# Nanobody design against a bacterial NIPSNAP domain-containing protein

The target is a bacterial NIPSNAP domain-containing protein.

Target sequence: MKRIAFALVFLTVQAFAAEPPRMLVEIYHIAPGQHTAFLEAIAKYDEANRMAGLPPRQLYVHSDGASWDFLFIQPAETPPDKTAALNAAWEKLGLPSGADFFLSFRQYIASHEDTFVLGPTTAADFLASRKSKKK

Starting nanobody sequence: QVQLVESGGGMVQPGGSLRLSCAASGFTFKYYPMSWVRRAPGKGPEWVSVISQKGDFTSYADSVEGRFTISRDNAKNTLYLQMNSLKPEDTALYYCARNHPRSLFGAIDYWGQGTQVTVSS

Predicted structure:
Amino acid sequence: MKRIAFALVFLTVQAFAAEPPRMLVEIYHIAPGQHTAFLEAIAKYDEANRMAGLPPRQLYVHSDGASWDFLFIQPAETPPDKTAALNAAWEKLGLPSGADFFLSFRQYIASHEDTFVLGPTTAADFLASRKSKKK
Amino acid sequence: QVQLVESGGGMVQPGGSLRLSCAASGFTFKYYPMSWVRRAPGKGPEWVSVISQKGDFTSYADSVEGRFTISRDNAKNTLYLQMNSLKPEDTALYYCARNHPRSLFGAIDYWGQGTQVTVSS
């Protein structure tokens, strides 16, 4: 019987750890009775994302604990090569896309909180990314 | 690299006028809604005005509506704020700001350094 030994050569490569992606987190309390209309409006904008080759908004629905209704996570930056397609998709669907977009959602929302974050990541990956950044 | 550089601030008497400019670079300006935000001494930031990508929709804070006009020149990558009938209450640091186009409330993802406007006798 021939014994095949695979020697795993452990090569330690000091690579630069990538900066975690910058994300926008939006937390909403929806005005009474507006939850369905709000989600229906979001779904129309998710169709525009699909047309532009972008994913739908990542939605988290409150289950228990704190009092918010919906939490969204999306990239802080629209990919530069997608901005033209996204604007064209909004126009094609007849969707508000600027100041009128911001105003159109106010009717659904009792309050909101917006913040920028880095992630997703892990504690180990984040620590590694800080070492690469500090020169 | 996104850059927003404001200019045109200064000192002016009550009832006077100023025109602020913001030179944008490092992104495709015409695809982003844009805002002006101000910070008065001892106060938090206040949205002053917002303009859609094509300039076809604008909105103003109640405190400035009828006196201030936001505009943009997409060929020059420049945002403007025409401020007329200035009041001492308009004294603030004025920031050019880029809105995240998919944020439902137009969260601001990049700020300029600001330009000071001082309205006093």

Every structure and binding effect here is computed rather than measured, so even a believable result remains a prediction.

## Trial 1: Arg98His and Asn99Leu

Binder Arg98 forms a salt bridge with target Glu77, and binder Asn99 rests against target Phe102. What happens with Arg98His and Asn99Leu?

The pair is predicted to be very harmful, and no reliable binding pose emerges. Histidine is shorter than arginine and mostly uncharged, so the salt bridge is probably lost. The starting design remains the parent, the best design so far, on which each trial builds.

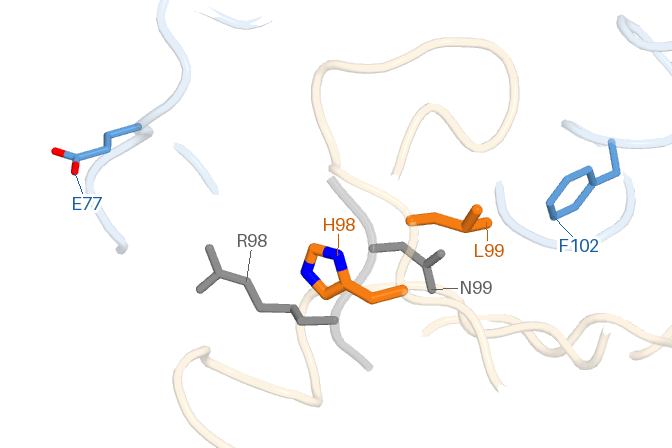
Arg98His and Asn99Leu near target Glu77 and Phe102, with old side chains gray, new ones orange and target residues blue. In every panel, a dashed line is a polar contact in that particular model; the text counts only contacts that most of the models share.

## Trial 2: Tyr31Phe and Leu104Pro

Binder Tyr31 lies against target Thr83, Ala84 and Asn87. Binder Leu104 nestles among target Tyr28, Phe38, Ile42, Phe101 and Phe105, with a backbone hydrogen bond to Glu26. How do Tyr31Phe and Leu104Pro fare?

Together they are predicted to be strongly harmful, leaving the nanobody's placement uncertain. Proline has no backbone NH to donate, which may contribute. Neither replacement is kept.

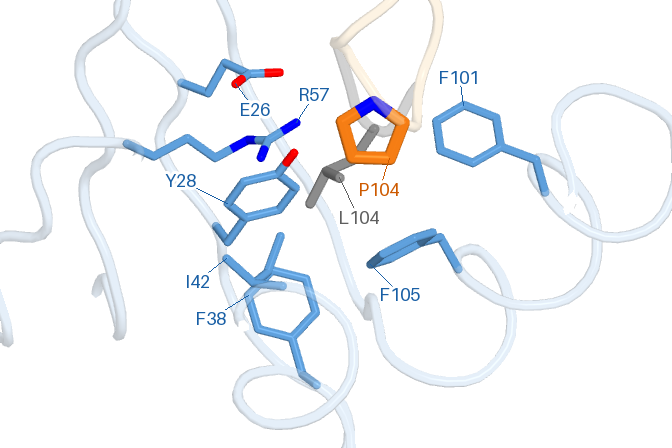
Leu104Pro among target Glu26, Tyr28, Phe101 and Phe105.

## Trial 3: Arg98Lys and Asn99Phe

At the base of the binder's CDR3 loop, Arg98 and Asn99 meet target Glu77 and Phe102, respectively. What follows from Arg98Lys and Asn99Phe?

This combination is predicted to be very harmful, with no dependable pose, and the parent stays. Lysine preserves the charge, so its different geometry or the new ring's bulk may be responsible.

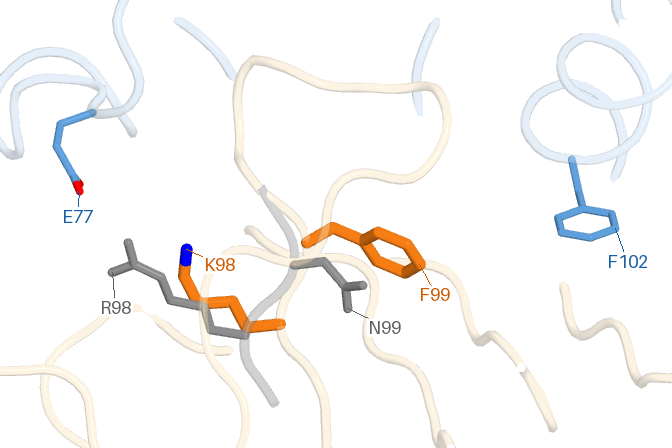
Arg98Lys and Asn99Phe beside target Glu77 and Phe102.

## Trial 4: Lys54His, Ser103Gln and Phe105Asn

Binder Lys54 forms a salt bridge with target Glu91, and binder Ser103 hydrogen-bonds to target Glu26. The binder's Phe105 touches target Tyr28, Arg106, Ile109 and His112. What do Lys54His, Ser103Gln and Phe105Asn do?

They are predicted to be severely harmful and are dropped. The complex is too uncertain to interpret, although polar asparagine plausibly suits this largely nonpolar patch poorly.

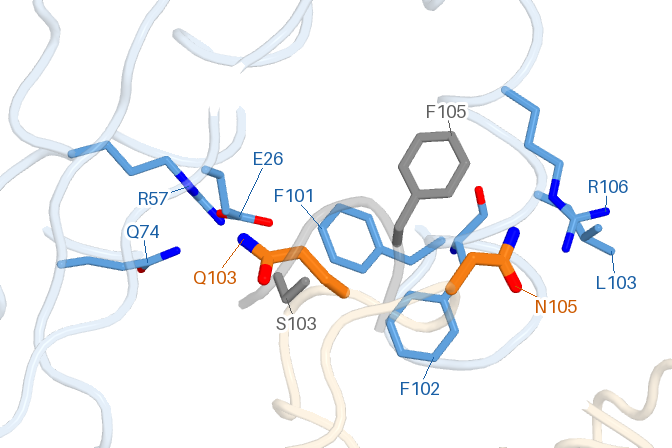
Phe105Asn and Ser103Gln overlaid on the parent's pose, near target Glu26, Phe102 and Arg106.

## Trial 5: Val50Tyr, Phe57His and Arg102Ser

In CDR2, binder Val50 touches target Ala99 and Phe102, while binder Phe57 touches target Ala99 and Asp100. Binder Arg102 leans on target Leu86 and Trp90, its backbone hydrogen-bonding to target Arg57 and Gln74. How do Val50Tyr, Phe57His and Arg102Ser compare?

The set is predicted to be highly harmful, gives no trustworthy pose and is discarded. Tyrosine could crowd the target helix, while serine could leave arginine's space unfilled.

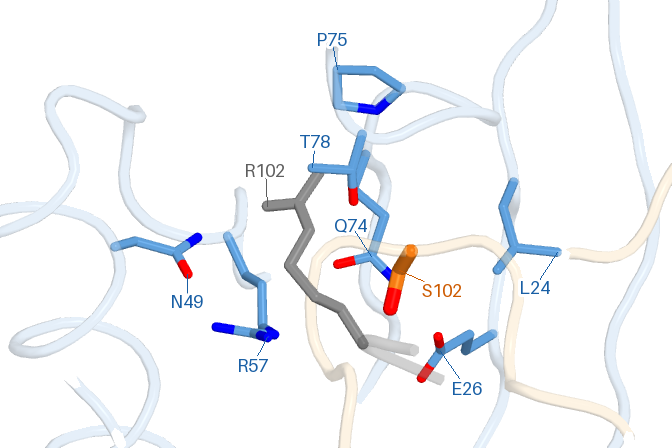
Arg102Ser near target Asn49, Arg57, Gln74 and Thr78.

## Trial 6: Arg102Asp, Ser103Gly and Phe105Tyr

Binder Arg102, Ser103 and Phe105 contact target Trp90, Glu26 and Tyr28, respectively, among other residues. What comes of Arg102Asp, Ser103Gly and Phe105Tyr?

The parent stays, since the trio is predicted to be very harmful and cannot be placed reliably. Glycine removes the serine hydroxyl and may loosen the loop, though the neighboring charge reversal could also matter.

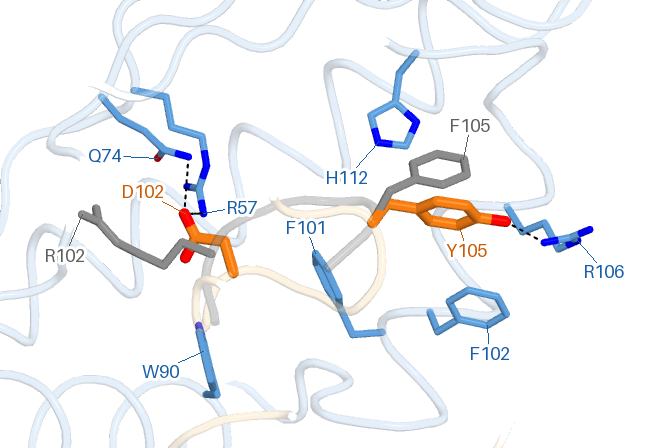
Phe105Tyr and Arg102Asp with target Arg57, Trp90, Arg106 and His112.

## Trial 7: Tyr31Ser, Pro33Gly and Phe57His

In CDR1, binder Tyr31 covers the target helix around Ala84, and binder Pro33 meets target Gly98 and Phe102. Binder Phe57 sits on target Ala99 and Asp100. What is the effect of Tyr31Ser, Pro33Gly and Phe57His?

It is predicted to be strongly harmful, so none is carried forward. No clear pose results, but shrinking all three side chains plausibly costs packing.

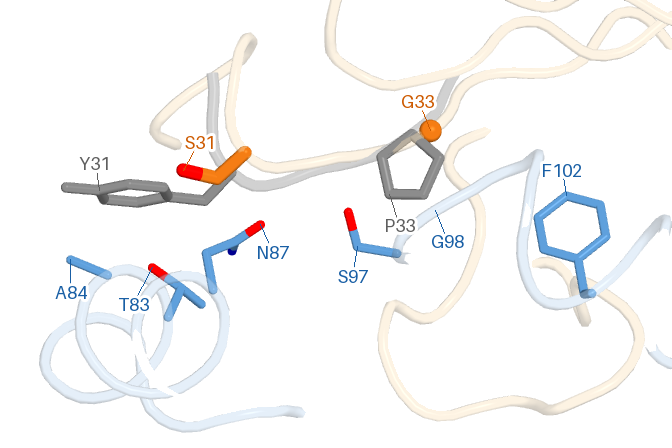
Tyr31Ser and Pro33Gly facing target Thr83, Asn87, Gly98 and Phe102.

## Trial 8: Gln53Asn, His100Met and Ile108Trp

Binder Gln53 hydrogen-bonds to the target backbone at Ser97. Binder His100 does likewise at Pro75 and Ala76 and also touches target Leu24, while binder Ile108 grazes target Phe116. How do Gln53Asn, His100Met and Ile108Trp turn out?

They are predicted to be very harmful, with no convincing complex, and are set aside. One possible cause is that methionine cannot reproduce histidine's hydrogen bonds.

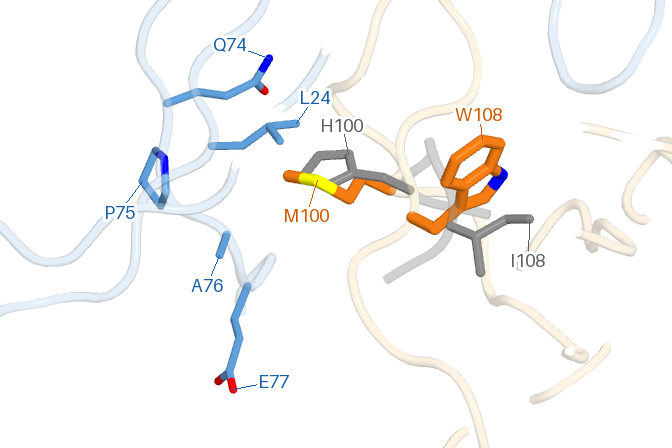
His100Met and Ile108Trp with target Leu24, Pro75 and Ala76.

## Trial 9: Phe105Tyr and Gly106Ile

Binder Phe105 sits against target Tyr28, Arg106, Ile109 and His112, whereas binder Gly106 only brushes target Phe102. What if Phe105Tyr and Gly106Ile enlarge both?

Doing so is predicted to be severely harmful, and the parent is unchanged. The pose is unresolved. The hydroxyl may lack room, or branched isoleucine may resist a bend that glycine allows.

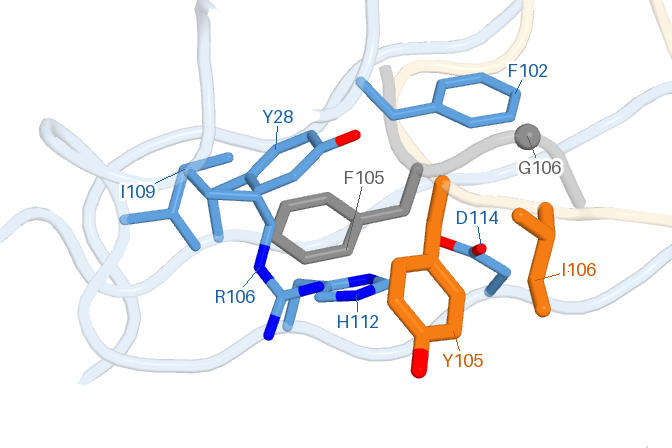
Phe105Tyr and Gly106Ile near target Tyr28, Phe102, Ile109 and His112.

## Trial 10: Ser103Trp

Binder Ser103 hydrogen-bonds to Glu26 on a target strand. What does Ser103Trp do alone?

This replacement is predicted to be very harmful and is rejected. Although no reliable pose is available, the likely explanation is that a large indole cannot fit where a small hydroxyl meets the carboxylate.

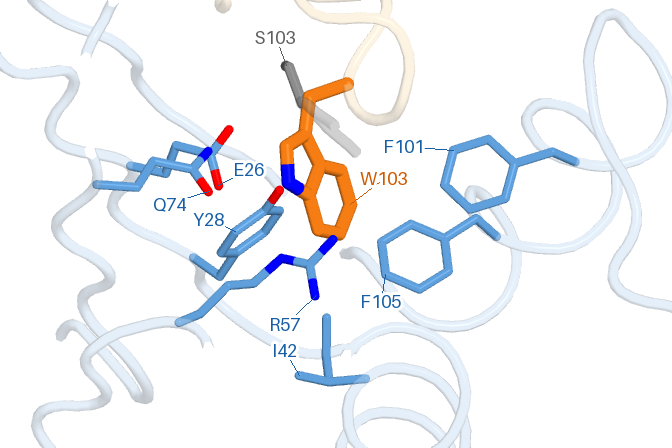
Ser103Trp among target Glu26, Tyr28, Arg57 and Gln74.

## Trial 11: Leu104Pro

Binder Leu104 fills the pocket lined by target Tyr28, Phe38, Ile42, Phe101 and Phe105, and its backbone bonds to target Glu26. How does Leu104Pro fare by itself?

In this parent it is predicted to be strongly harmful, yields no credible pose and is not kept. Proline removes the backbone NH, reaches less far and restricts the loop, costs that this design apparently cannot absorb.

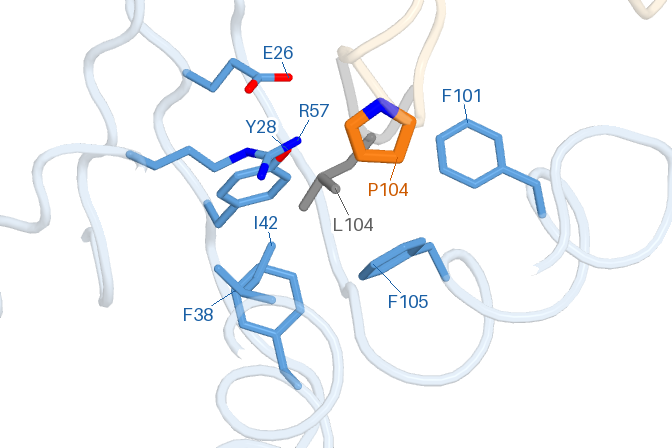
Leu104Pro with target Glu26, Phe38, Ile42, Phe101 and Phe105.

## Trial 12: Ser52Tyr, Arg102Thr and Ala107Val

Binder Ser52 hydrogen-bonds to the backbone of target Ala99. Binder Arg102 lies along target Leu86 and Trp90, and binder Ala107 touches target Leu24. Where do Ser52Tyr, Arg102Thr and Ala107Val lead?

The result is predicted to be highly harmful, so the parent stands. With the placement in doubt, crowding at the two formerly small residues is only one possibility.

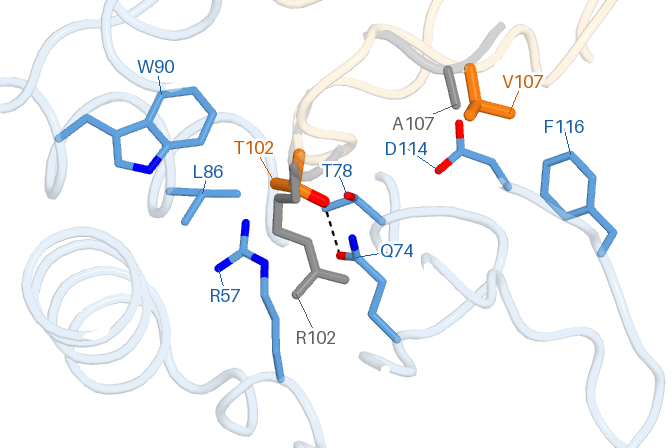
Arg102Thr and Ala107Val near target Leu86, Trp90 and Phe116.

## Trial 13: Tyr31Lys, Ser52Gly and Ile108Leu

Binder Tyr31 contacts target Thr83, Ala84 and Asn87, binder Ser52 bonds to target Ala99, and binder Ile108 just reaches target Phe116. What about Tyr31Lys, Ser52Gly and Ile108Leu?

These are predicted to be very harmful as a group and are left behind. No dependable structure shows why, but losing both a packing ring and serine's hydroxyl may contribute.

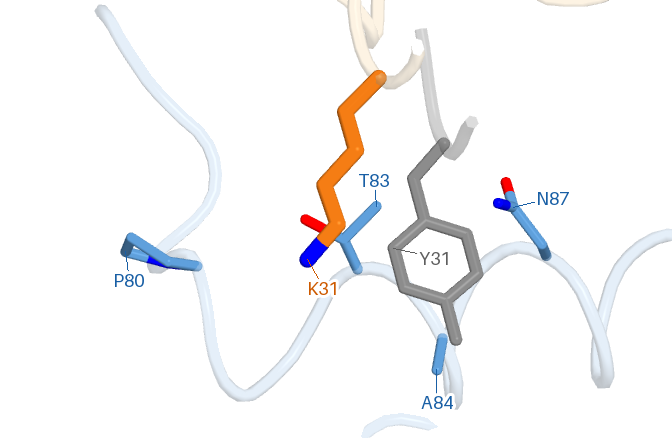
Tyr31Lys beside target Pro80, Thr83, Ala84 and Asn87.

## Trial 14: Arg102Lys and Leu104Met

Binder Arg102 rests on target Leu86 and Trp90, while binder Leu104 occupies the target's aromatic pocket. What happens when Arg102Lys keeps the charge and Leu104Met keeps a nonpolar side chain?

The pair is predicted to be severely harmful, with no settled pose, and the parent remains. This suggests that shape matters here beyond general chemical class.

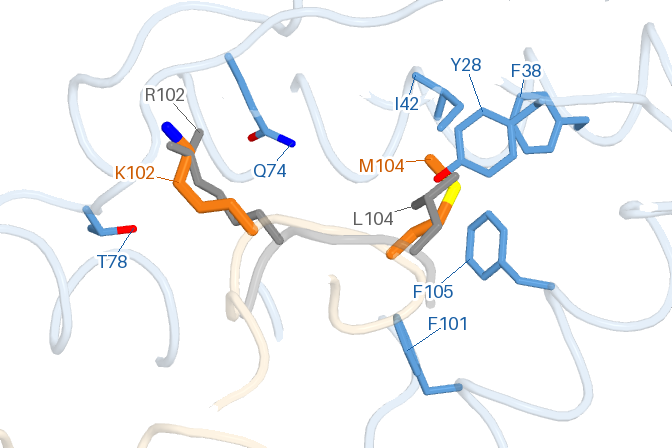
Arg102Lys and Leu104Met among target Tyr28, Gln74, Thr78 and Phe101.

## Trial 15: Tyr31His, Pro33Gly and His100Ser

Binder Tyr31 touches target Thr83, Ala84 and Asn87, and binder Pro33 touches target Gly98 and Phe102. Binder His100 engages target Leu24, Pro75 and Ala76. How do Tyr31His, Pro33Gly and His100Ser perform?

They are predicted to be strongly harmful and are not adopted. Binder His31 keeps the packing and adds hydrogen bonds to target Thr83 and Asn87. However, binder Gly33 has no stable contact, and Ser100 loses histidine's hydrogen bonds.

Elsewhere in the binder, Arg102 gains contacts while Ser52, Gln53 and Asn99 lose theirs. Losses across all three loops probably outweigh the gains.

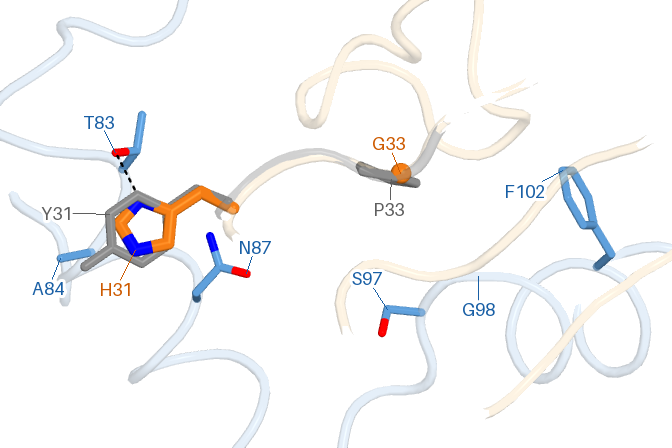
Tyr31His and Pro33Gly facing target Thr83, Asn87, Gly98 and Phe102.

## Trial 16: Pro33Ala, Arg102Gln and Phe105Leu

Binder Pro33 meets target Gly98 and Phe102, and binder Arg102 meets target Leu86 and Trp90. Binder Phe105 touches target Tyr28, Arg106, Ile109 and His112. What follows from Pro33Ala, Arg102Gln and Phe105Leu?

The combination is predicted to be helpful and becomes the parent. Binder Gln102 gives up target Trp90 but keeps the backbone bonds to Arg57 and Gln74 and adds hydrogen bonds to Asn49 and Thr78. Binder Ala33 retains target Gly98, and binder Leu105 retains target Tyr28, Ile109 and His112.

Binder Gln53 shifts its bond from target Ser97 to Gly98, binder Pro101 trades target Trp90 for Thr78, and binder Ser52 loses its bond. Glutamine's neutral amide may suit its polar neighbors, but no replacement can be credited alone.

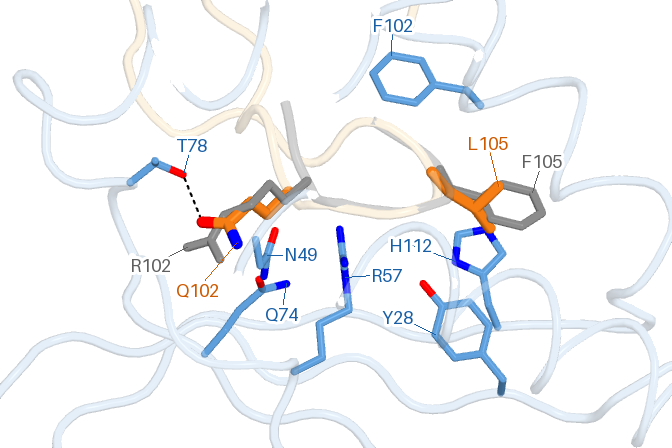
Arg102Gln and Phe105Leu with target Tyr28, Asn49, Thr78 and His112.

## Trial 17: Phe57Ser

In this parent, binder Phe57 lies against target Ala99, Asp100 and Leu103. What does Phe57Ser do?

It is predicted to be helpful and is carried forward. Binder Ser57 exchanges the packing for a hydrogen bond to target Asp100, whose carboxylate probably prefers a hydroxyl to a nonpolar ring. Binder Ala33 also gains contact with target Phe102, and binder Leu105 with target Phe105 and Arg106.

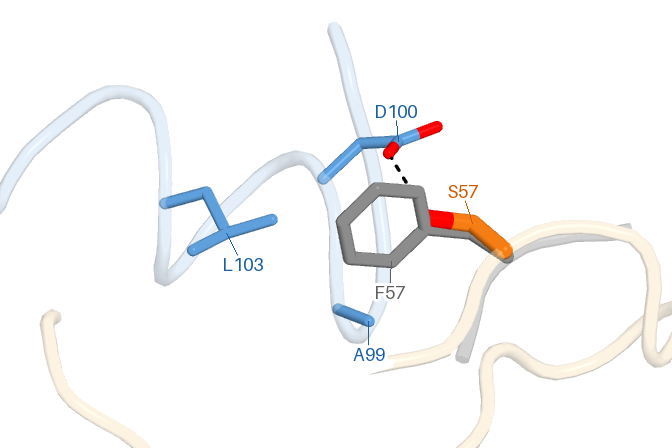
Phe57Ser beside target Ala99, Asp100 and Leu103.

## Trial 18: Ser59Tyr and Leu104Pro

Binder Ser59 touches target Leu103. Binder Leu104 still fills the aromatic pocket and bonds through its backbone to target Glu26. How do Ser59Tyr and Leu104Pro fare?

Together they are predicted to be helpful, and both are kept. Binder Tyr59 spans target Ala99 and Leu103 and hydrogen-bonds to Asp100. Binder Pro104 holds only target Phe101 and Phe105, losing the Glu26 bond. Binder Ser52 and Pro101 regain target Ala99 and Trp90, respectively, while binder Leu105 sheds some packing.

Proline alone is predicted to be strongly harmful in trial 11. Here tyrosine may outweigh its cost, or the altered CDR3 may accommodate it; this trial cannot distinguish the two.

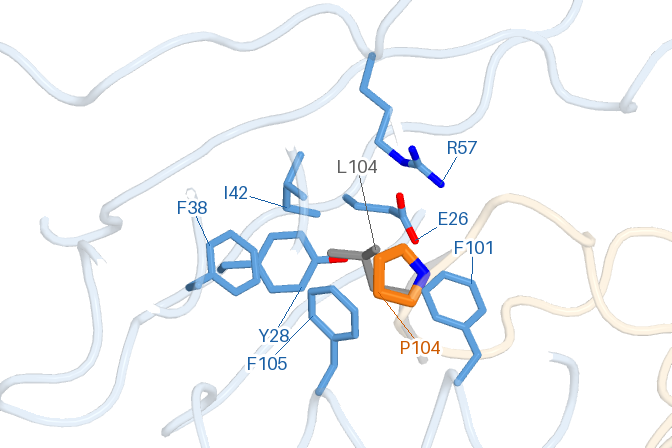
Leu104Pro among target Glu26, Tyr28, Phe101 and Phe105.

## The best design

The trial 18 design is the best overall and is predicted to bind far better than the start. It carries Pro33Ala, Phe57Ser, Ser59Tyr, Arg102Gln, Leu104Pro and Phe105Leu.

Final sequence: QVQLVESGGGMVQPGGSLRLSCAASGFTFKYYAMSWVRRAPGKGPEWVSVISQKGDSTYYADSVEGRFTISRDNAKNTLYLQMNSLKPEDTALYYCARNHPQSPLGAIDYWGQGTQVTVSS

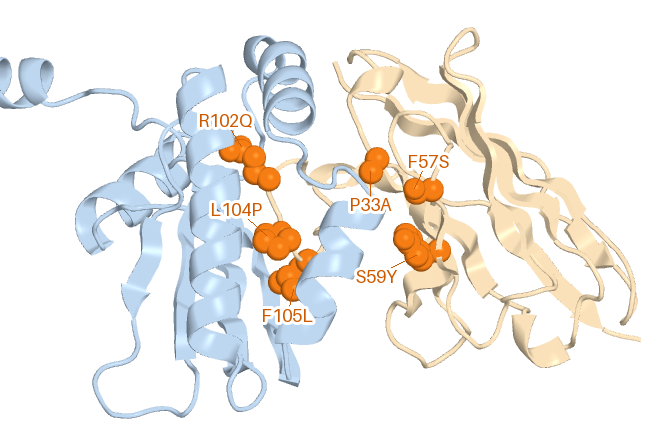
The whole final complex, with the target pale blue, the binder pale orange and side chains that differ from the start as orange spheres.

## What this target wants from a binder

The predictions favor an interface centered on CDR3, with closely matched polar groups. Binder Arg98 offers a positive charge to target Glu77, and binder His100 bonds to the target backbone at Pro75 and Ala76. An amide at binder position 102 reaches target Asn49 and Thr78, while a small hydroxyl at binder position 103 meets target Glu26. Binder positions 104 and 105 favor nonpolar side chains, the first against target Phe101 and Phe105, the second against target Tyr28 and His112.

In CDR2, the favored design presents hydroxyls from Ser57 and Tyr59 to target Asp100, with the tyrosine ring covering the adjacent helix. In CDR1, it keeps a ring at position 31 against target Thr83, Ala84 and Asn87, and a small nonpolar side chain at binder position 33.

The predictions argue most directly against tryptophan at binder position 103, and against proline at 104 in the otherwise unchanged starting design. Glycine at 33, tyrosine at 105 and replacements at 98 to 100 also look risky, though they appear only in combinations. Even chemically similar replacements can be predicted to be harmful, so each needs judging in the design that will carry it.